Designing a minibinder against a DUF7448 protein

The target is a DUF7448 domain-containing protein from Ripduovirus RP12, and the sequence used may be a single domain of it.

Target sequence: MNAINVNVLDDLLGQVMVNVEHIEVDGEDELVFTLQDGRKYVFCHYQDCCESVNIESIVGDLQDLVGSPLLMAEEIEHESEEDTRWGESSTWTFYKFATLKGYVDVRWLGTSSGYYSEAVHHGWRSK

The site combines acidic strands, bearing Glu75, Glu77, Glu79 and Glu81, with loops that present Asp48, Arg85 and the aromatic Trp86, Tyr115 and Tyr116. The binder has 89 residues and meets this surface with three helices.

Starting design: SKMIRFAKRVIRFSKKDKKILEEAIAAGDQSEEIKEAAIELNPGVKSAARYFGQEGVQPRPAETLEELLAVIKRLIKEMKKVLKALLNQ

All structures and binding outcomes here are computed, not measured. Each variant is built from the best design so far, the parent, and compared with it.

The first variant changes Phe13 to Ser and Lys16 to Asn, both in helix 1, and scores far below the parent. Phe13 lies against target Glu88, Ser89 and Ser113 through Tyr115, while Lys16 hydrogen-bonds to the backbone of target Glu82. The variant cannot be placed reliably, so its contacts are unknown, but serine probably leaves much of the ring's space empty.

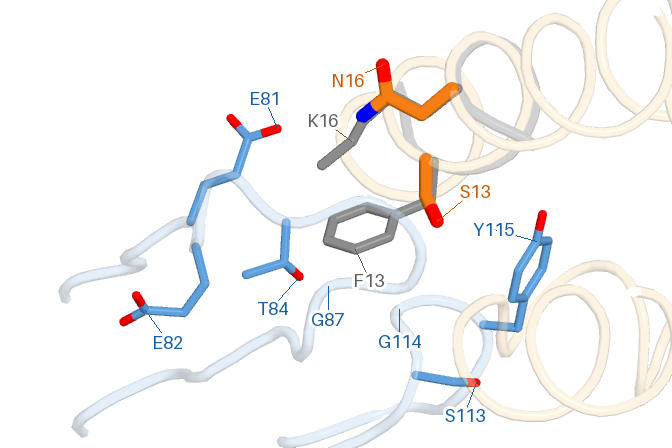
Phe13 to Ser and Lys16 to Asn are overlaid on the parent's pose near target Glu82 and Tyr115, with old side chains gray, new ones orange and target residues blue. In every panel, a dashed line is a polar contact in that particular model; the text goes by what most predictions agree on, which may be fewer bonds.

Mutating Ala48 to Ser in helix 2 and Leu75 to Lys in helix 3 is predicted to impair binding severely. In the parent, Leu75 rests against target Tyr115 and Ala48 grazes it. No dependable complex emerges, perhaps because the tyrosine ring prefers nonpolar neighbors to a hydroxyl and a charge.

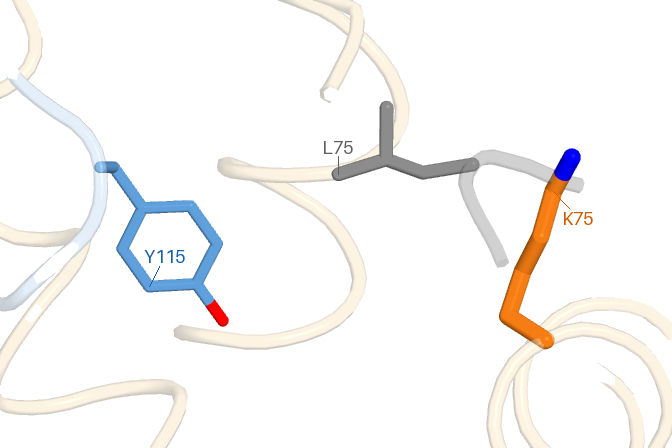
Leu75 to Lys is superimposed on the parent beside target Tyr115.

With Phe13 to Tyr and Ala48 to Thr, predicted affinity is much lower. Both original residues border target Tyr115, and each replacement adds bulk and a hydroxyl. Crowding is plausible, although the variant's position is too uncertain to show it.

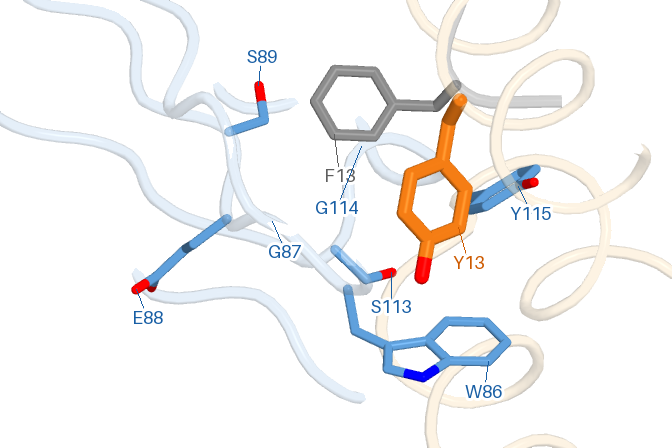
Phe13 to Tyr appears in the parent's pose near target Glu88, Ser89 and Tyr115.

The next variant combines Arg12 to Asn, Ala37 to Leu, Leu41 to Val and Gly44 to Lys, and ranks far lower. Arg12 forms a salt bridge with target Glu81, which neutral asparagine cannot keep. Along helix 2, Ala37 meets target Trp86, Leu41 meets target Tyr115, and the Gly44 backbone hydrogen-bonds to target Tyr116. Resizing these residues may spoil the fit, but the new arrangement is unresolved.

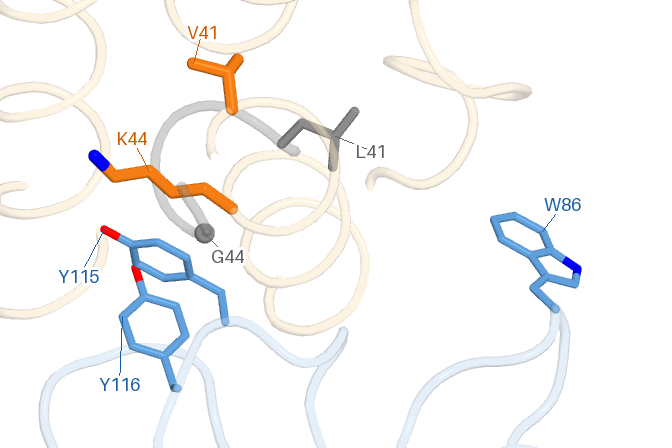
Gly44 to Lys and Leu41 to Val are shown with target Trp86, Tyr115 and Tyr116.

Changing Lys2 to Leu, Arg12 to Phe, Tyr51 to Leu and Ile72 to Asp lowers predicted affinity sharply. Lys2, early in helix 1, pairs with target Glu75 and Glu77 and hydrogen-bonds to the target's Val120 backbone. Tyr51 and Ile72 only brush target Ser117 and Tyr115, respectively. There is no trustworthy pose to inspect, but losing positive charge at positions 2 and 12 likely suits the acidic strands poorly.

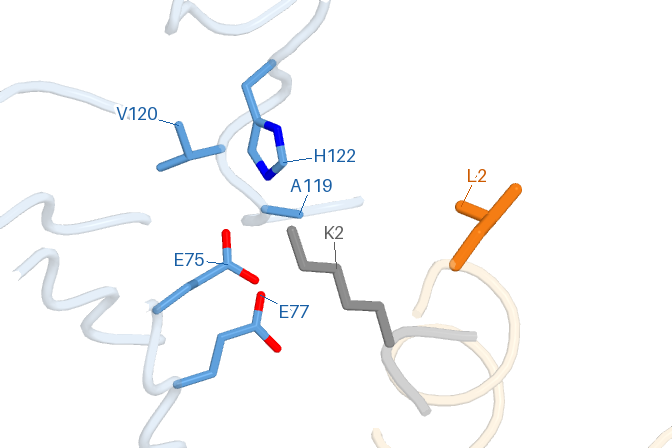
Lys2 to Leu is laid onto the parent near target Glu75, Glu77 and Val120.

Phe13 to Tyr, now paired with Gly44 to Asp, scores far below the parent. The old residues contact the target's Tyr115 and Tyr116 loop, and the new contacts cannot be assigned. The added hydroxyl, or a carboxylate where glycine has no side chain, could disturb that approach.

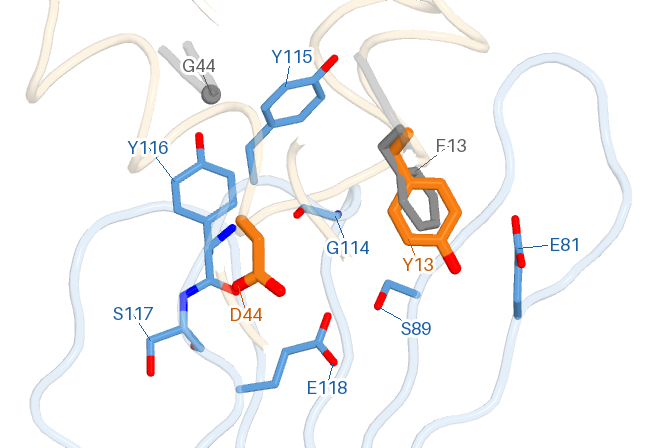
Phe13 to Tyr and Gly44 to Asp are overlaid on the parent by target Ser89, Tyr115 and Tyr116.

Lys2 to Ile with Arg5 to Tyr is predicted to impair binding greatly. Like Lys2, Arg5 forms a salt bridge with target Glu77. Neither replacement is charged, and the variant finds no convincing placement, suggesting that this end of helix 1 relies on charge pairing.

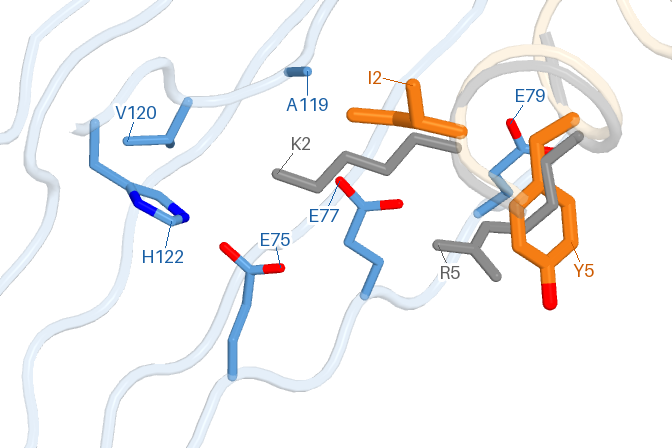
Lys2 to Ile and Arg5 to Tyr appear in the parent's pose beside target Glu75 and Glu77.

Phe6 to His with Ile34 to Thr is predicted to improve binding. In helix 1, Phe6 lies along target Tyr115, Tyr116 and Ser117. Histidine keeps the Tyr116 and Ser117 contacts, and its polar ring adds a hydrogen bond to the Ser117 backbone. In helix 2, Thr34 hydrogen-bonds to target Arg85, which isoleucine hardly reaches. Either mutation could account for the gain.

Elsewhere, binder Lys2, Val10 and Arg12 gain contacts with target Ala119, Tyr115 and Glu79, respectively. Binder Arg9 loses its hydrogen bond to target Gly114, and binder Phe13 leaves target Ser113 and Tyr115. This variant becomes the parent.

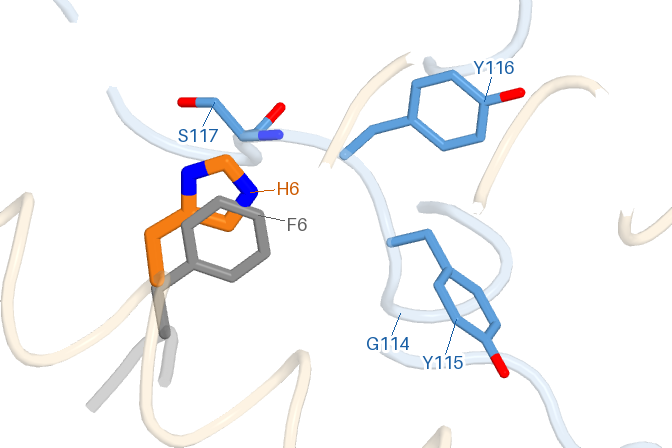
Phe6 to His is shown with target Tyr115, Tyr116 and Ser117.

Predicted affinity is far lower after Lys2 to Gln and Arg12 to Asp. Glutamine gives up the salt bridges to target Glu75 and Glu77, while aspartate puts negative charge where arginine pairs with target Glu79 and Glu81. Repulsion is a reasonable inference, though the binding geometry is undetermined.

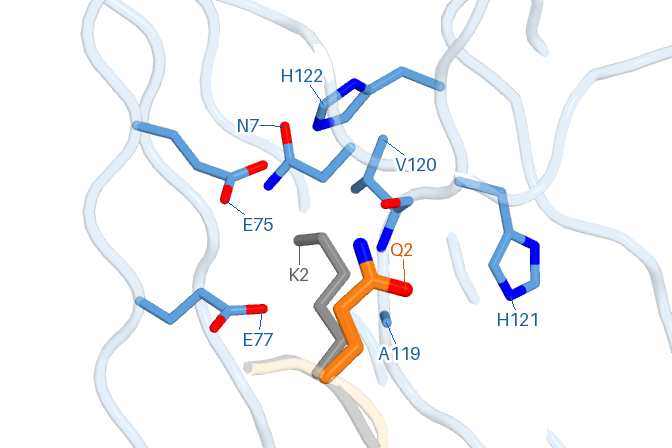
Lys2 to Gln is superimposed on the parent near target Glu75, Glu77 and Val120.

A variant carrying His6 to Leu, Ser14 to Tyr, Ala38 to Tyr and Gly44 to Leu ranks much lower. Leucine cannot make histidine's hydrogen bond to target Ser117. The other mutations enlarge small residues beside target Tyr115, Trp86 and Tyr116, respectively, and may crowd them. No reliable structure is available to check this.

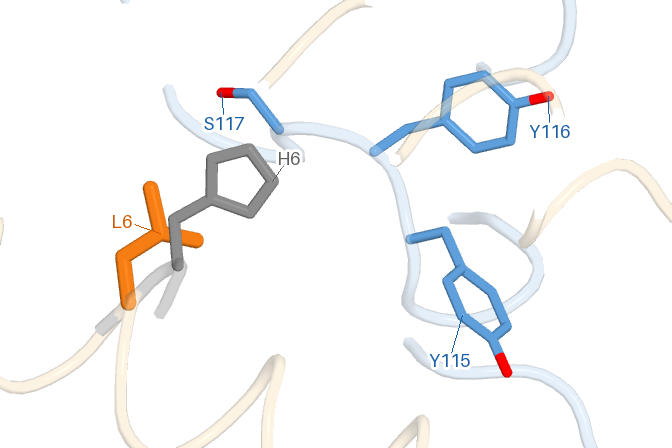
His6 to Leu is laid onto the parent beside target Tyr115, Tyr116 and Ser117.

Together, Phe13 to Tyr and Ala48 to Val score far below the parent. Phe13 now nestles among target Glu81, Glu88, Ser89 and Gly114, with Ala48 at the edge of target Tyr115. As with the earlier Tyr13 variants, the placement is uncertain. The site may have no room for the hydroxyl, but a second mutation accompanies it each time.

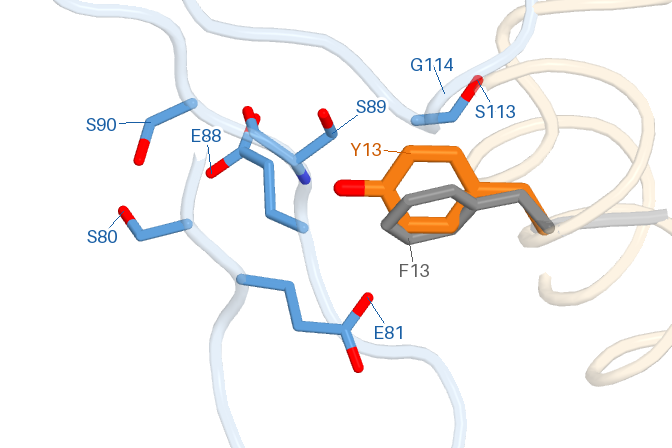
Phe13 to Tyr is overlaid on the parent among target Glu81, Glu88, Ser89 and Gly114.

Mutating Leu21 to Tyr and Gly44 to Val gives much lower predicted affinity. Position 21, in helix 1, skims target Trp86 before and after. Val44 keeps the backbone hydrogen bond to target Tyr116 and adds contact with target Tyr115, and binder Phe13 and Glu33 also gain contacts. However, binder His6 loses its hydrogen bond and contact with target Ser117, and binder Ser14 leaves Tyr115. Valine may shift the binder against this loop, though the contacts do not clearly explain so large a drop.

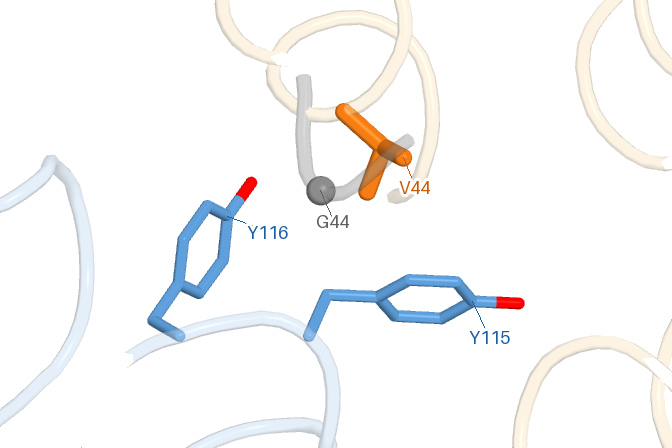
Gly44 to Val is shown beside target Tyr115 and Tyr116.

With Ala38 to Met, Ser47 to Ala, Gln58 to Met and Leu87 to Glu, the design ranks about level with the parent, which is retained. In helix 2, Ala47 still touches target Tyr116 but lacks serine's hydrogen bond to target Asp48, so that bond seems dispensable. Met38 loses a marginal contact with target Trp86, while binder positions 58 and 87 make no lasting contact in either design.

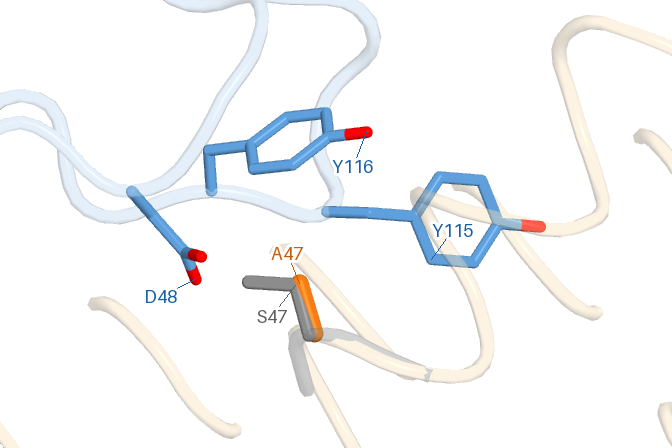
Ser47 to Ala is shown with target Asp48, Tyr115 and Tyr116.

Arg9 to Tyr plus Arg50 to Phe is predicted to impair binding severely. From helix 1, Arg9 forms salt bridges with target Glu79 and Glu118 and hydrogen-bonds to the target's Tyr116 backbone. From helix 2, Arg50 pairs with target Asp48. Neutral rings cannot replace these ion pairs, which may be why no clear binding mode appears.

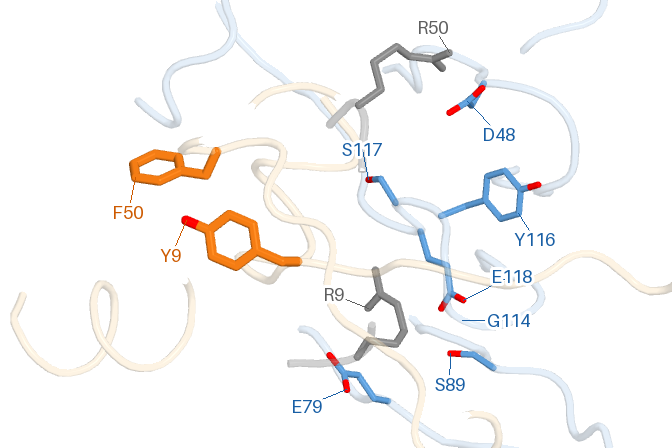
Arg9 to Tyr and Arg50 to Phe appear in the parent's pose with target Asp48, Glu79 and Glu118.

The combination of Lys2 to Met, Arg5 to His, Thr34 to Trp and Gly44 to Met scores far below the parent. It removes positive charge facing target Glu75, Glu77 and Glu79, drops the hydroxyl bonded to target Arg85, and adds bulk near target Tyr116. Any of these could matter, and the modelled complex is too doubtful to separate them.

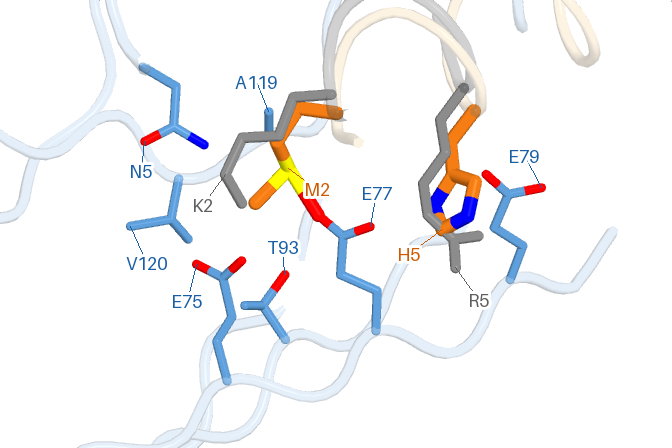
Lys2 to Met and Arg5 to His are shown with target Glu75, Glu77 and Glu79.

The combination of Asp17 to His, Lys46 to Arg, Tyr51 to Lys and Gln58 to Asn scores above the parent. In helix 1, His17 preserves aspartate's contacts with target Trp86 and Tyr115, including the hydrogen bond to Tyr115, and adds a bond to the Trp86 backbone. In helix 2, Lys51 forms a salt bridge with target Asp48, where tyrosine has no stable partner. Binder positions 46 and 58 stay off the interface, so His17 and Lys51 are the likelier contributors, though neither is tested alone.

Binder His6 also gains a hydrogen bond to the target's Tyr115 backbone and binder Lys16 reaches Trp86, while binder Ser14 and Ile72 lose touch with Tyr115. All four mutations are kept.

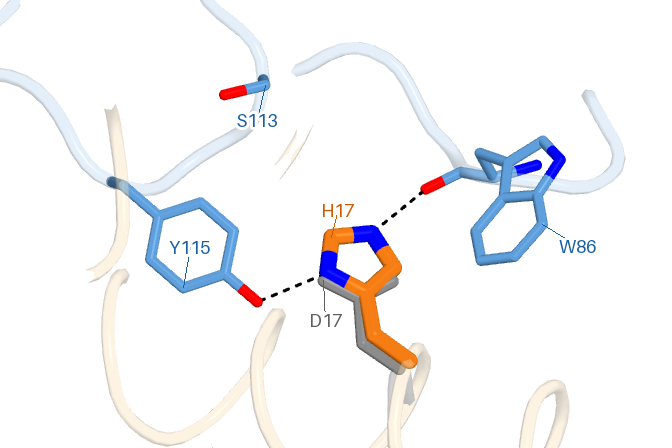
Asp17 to His is shown with target Trp86, Ser113 and Tyr115.

This last variant is the best overall and ranks far higher than the start, with a confidently predicted interface. It carries His6, His17, Thr34, Arg46, Lys51 and Asn58.

Final design: SKMIRHAKRVIRFSKKHKKILEEAIAAGDQSEETKEAAIELNPGVRSAARKFGQEGVNPRPAETLEELLAVIKRLIKEMKKVLKALLNQ

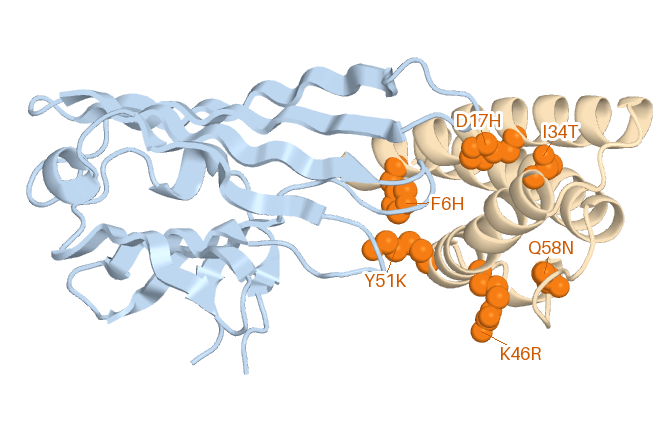
The final complex shows the target in pale blue and the binder in pale orange, with side chains that differ from the start as orange spheres.

Against this target, the predictions favor positive side chains at binder positions 2, 5, 9 and 12, facing the glutamates, and another within reach of target Asp48. They favor keeping phenylalanine at binder position 13, glycine at 44, and nonpolar residues such as binder Leu75 beside target Tyr115. Along the target's loops, the preferred designs add hydrogen bonds while preserving close contact, using histidine at binder positions 6 and 17 and threonine at 34.

The changes to avoid are neutralizing or reversing the basic face of helix 1, putting serine or tyrosine at position 13, enlarging Gly44, and placing charge on helix 3 beside target Tyr115. Because every variant combines mutations, each single-position preference remains an inference.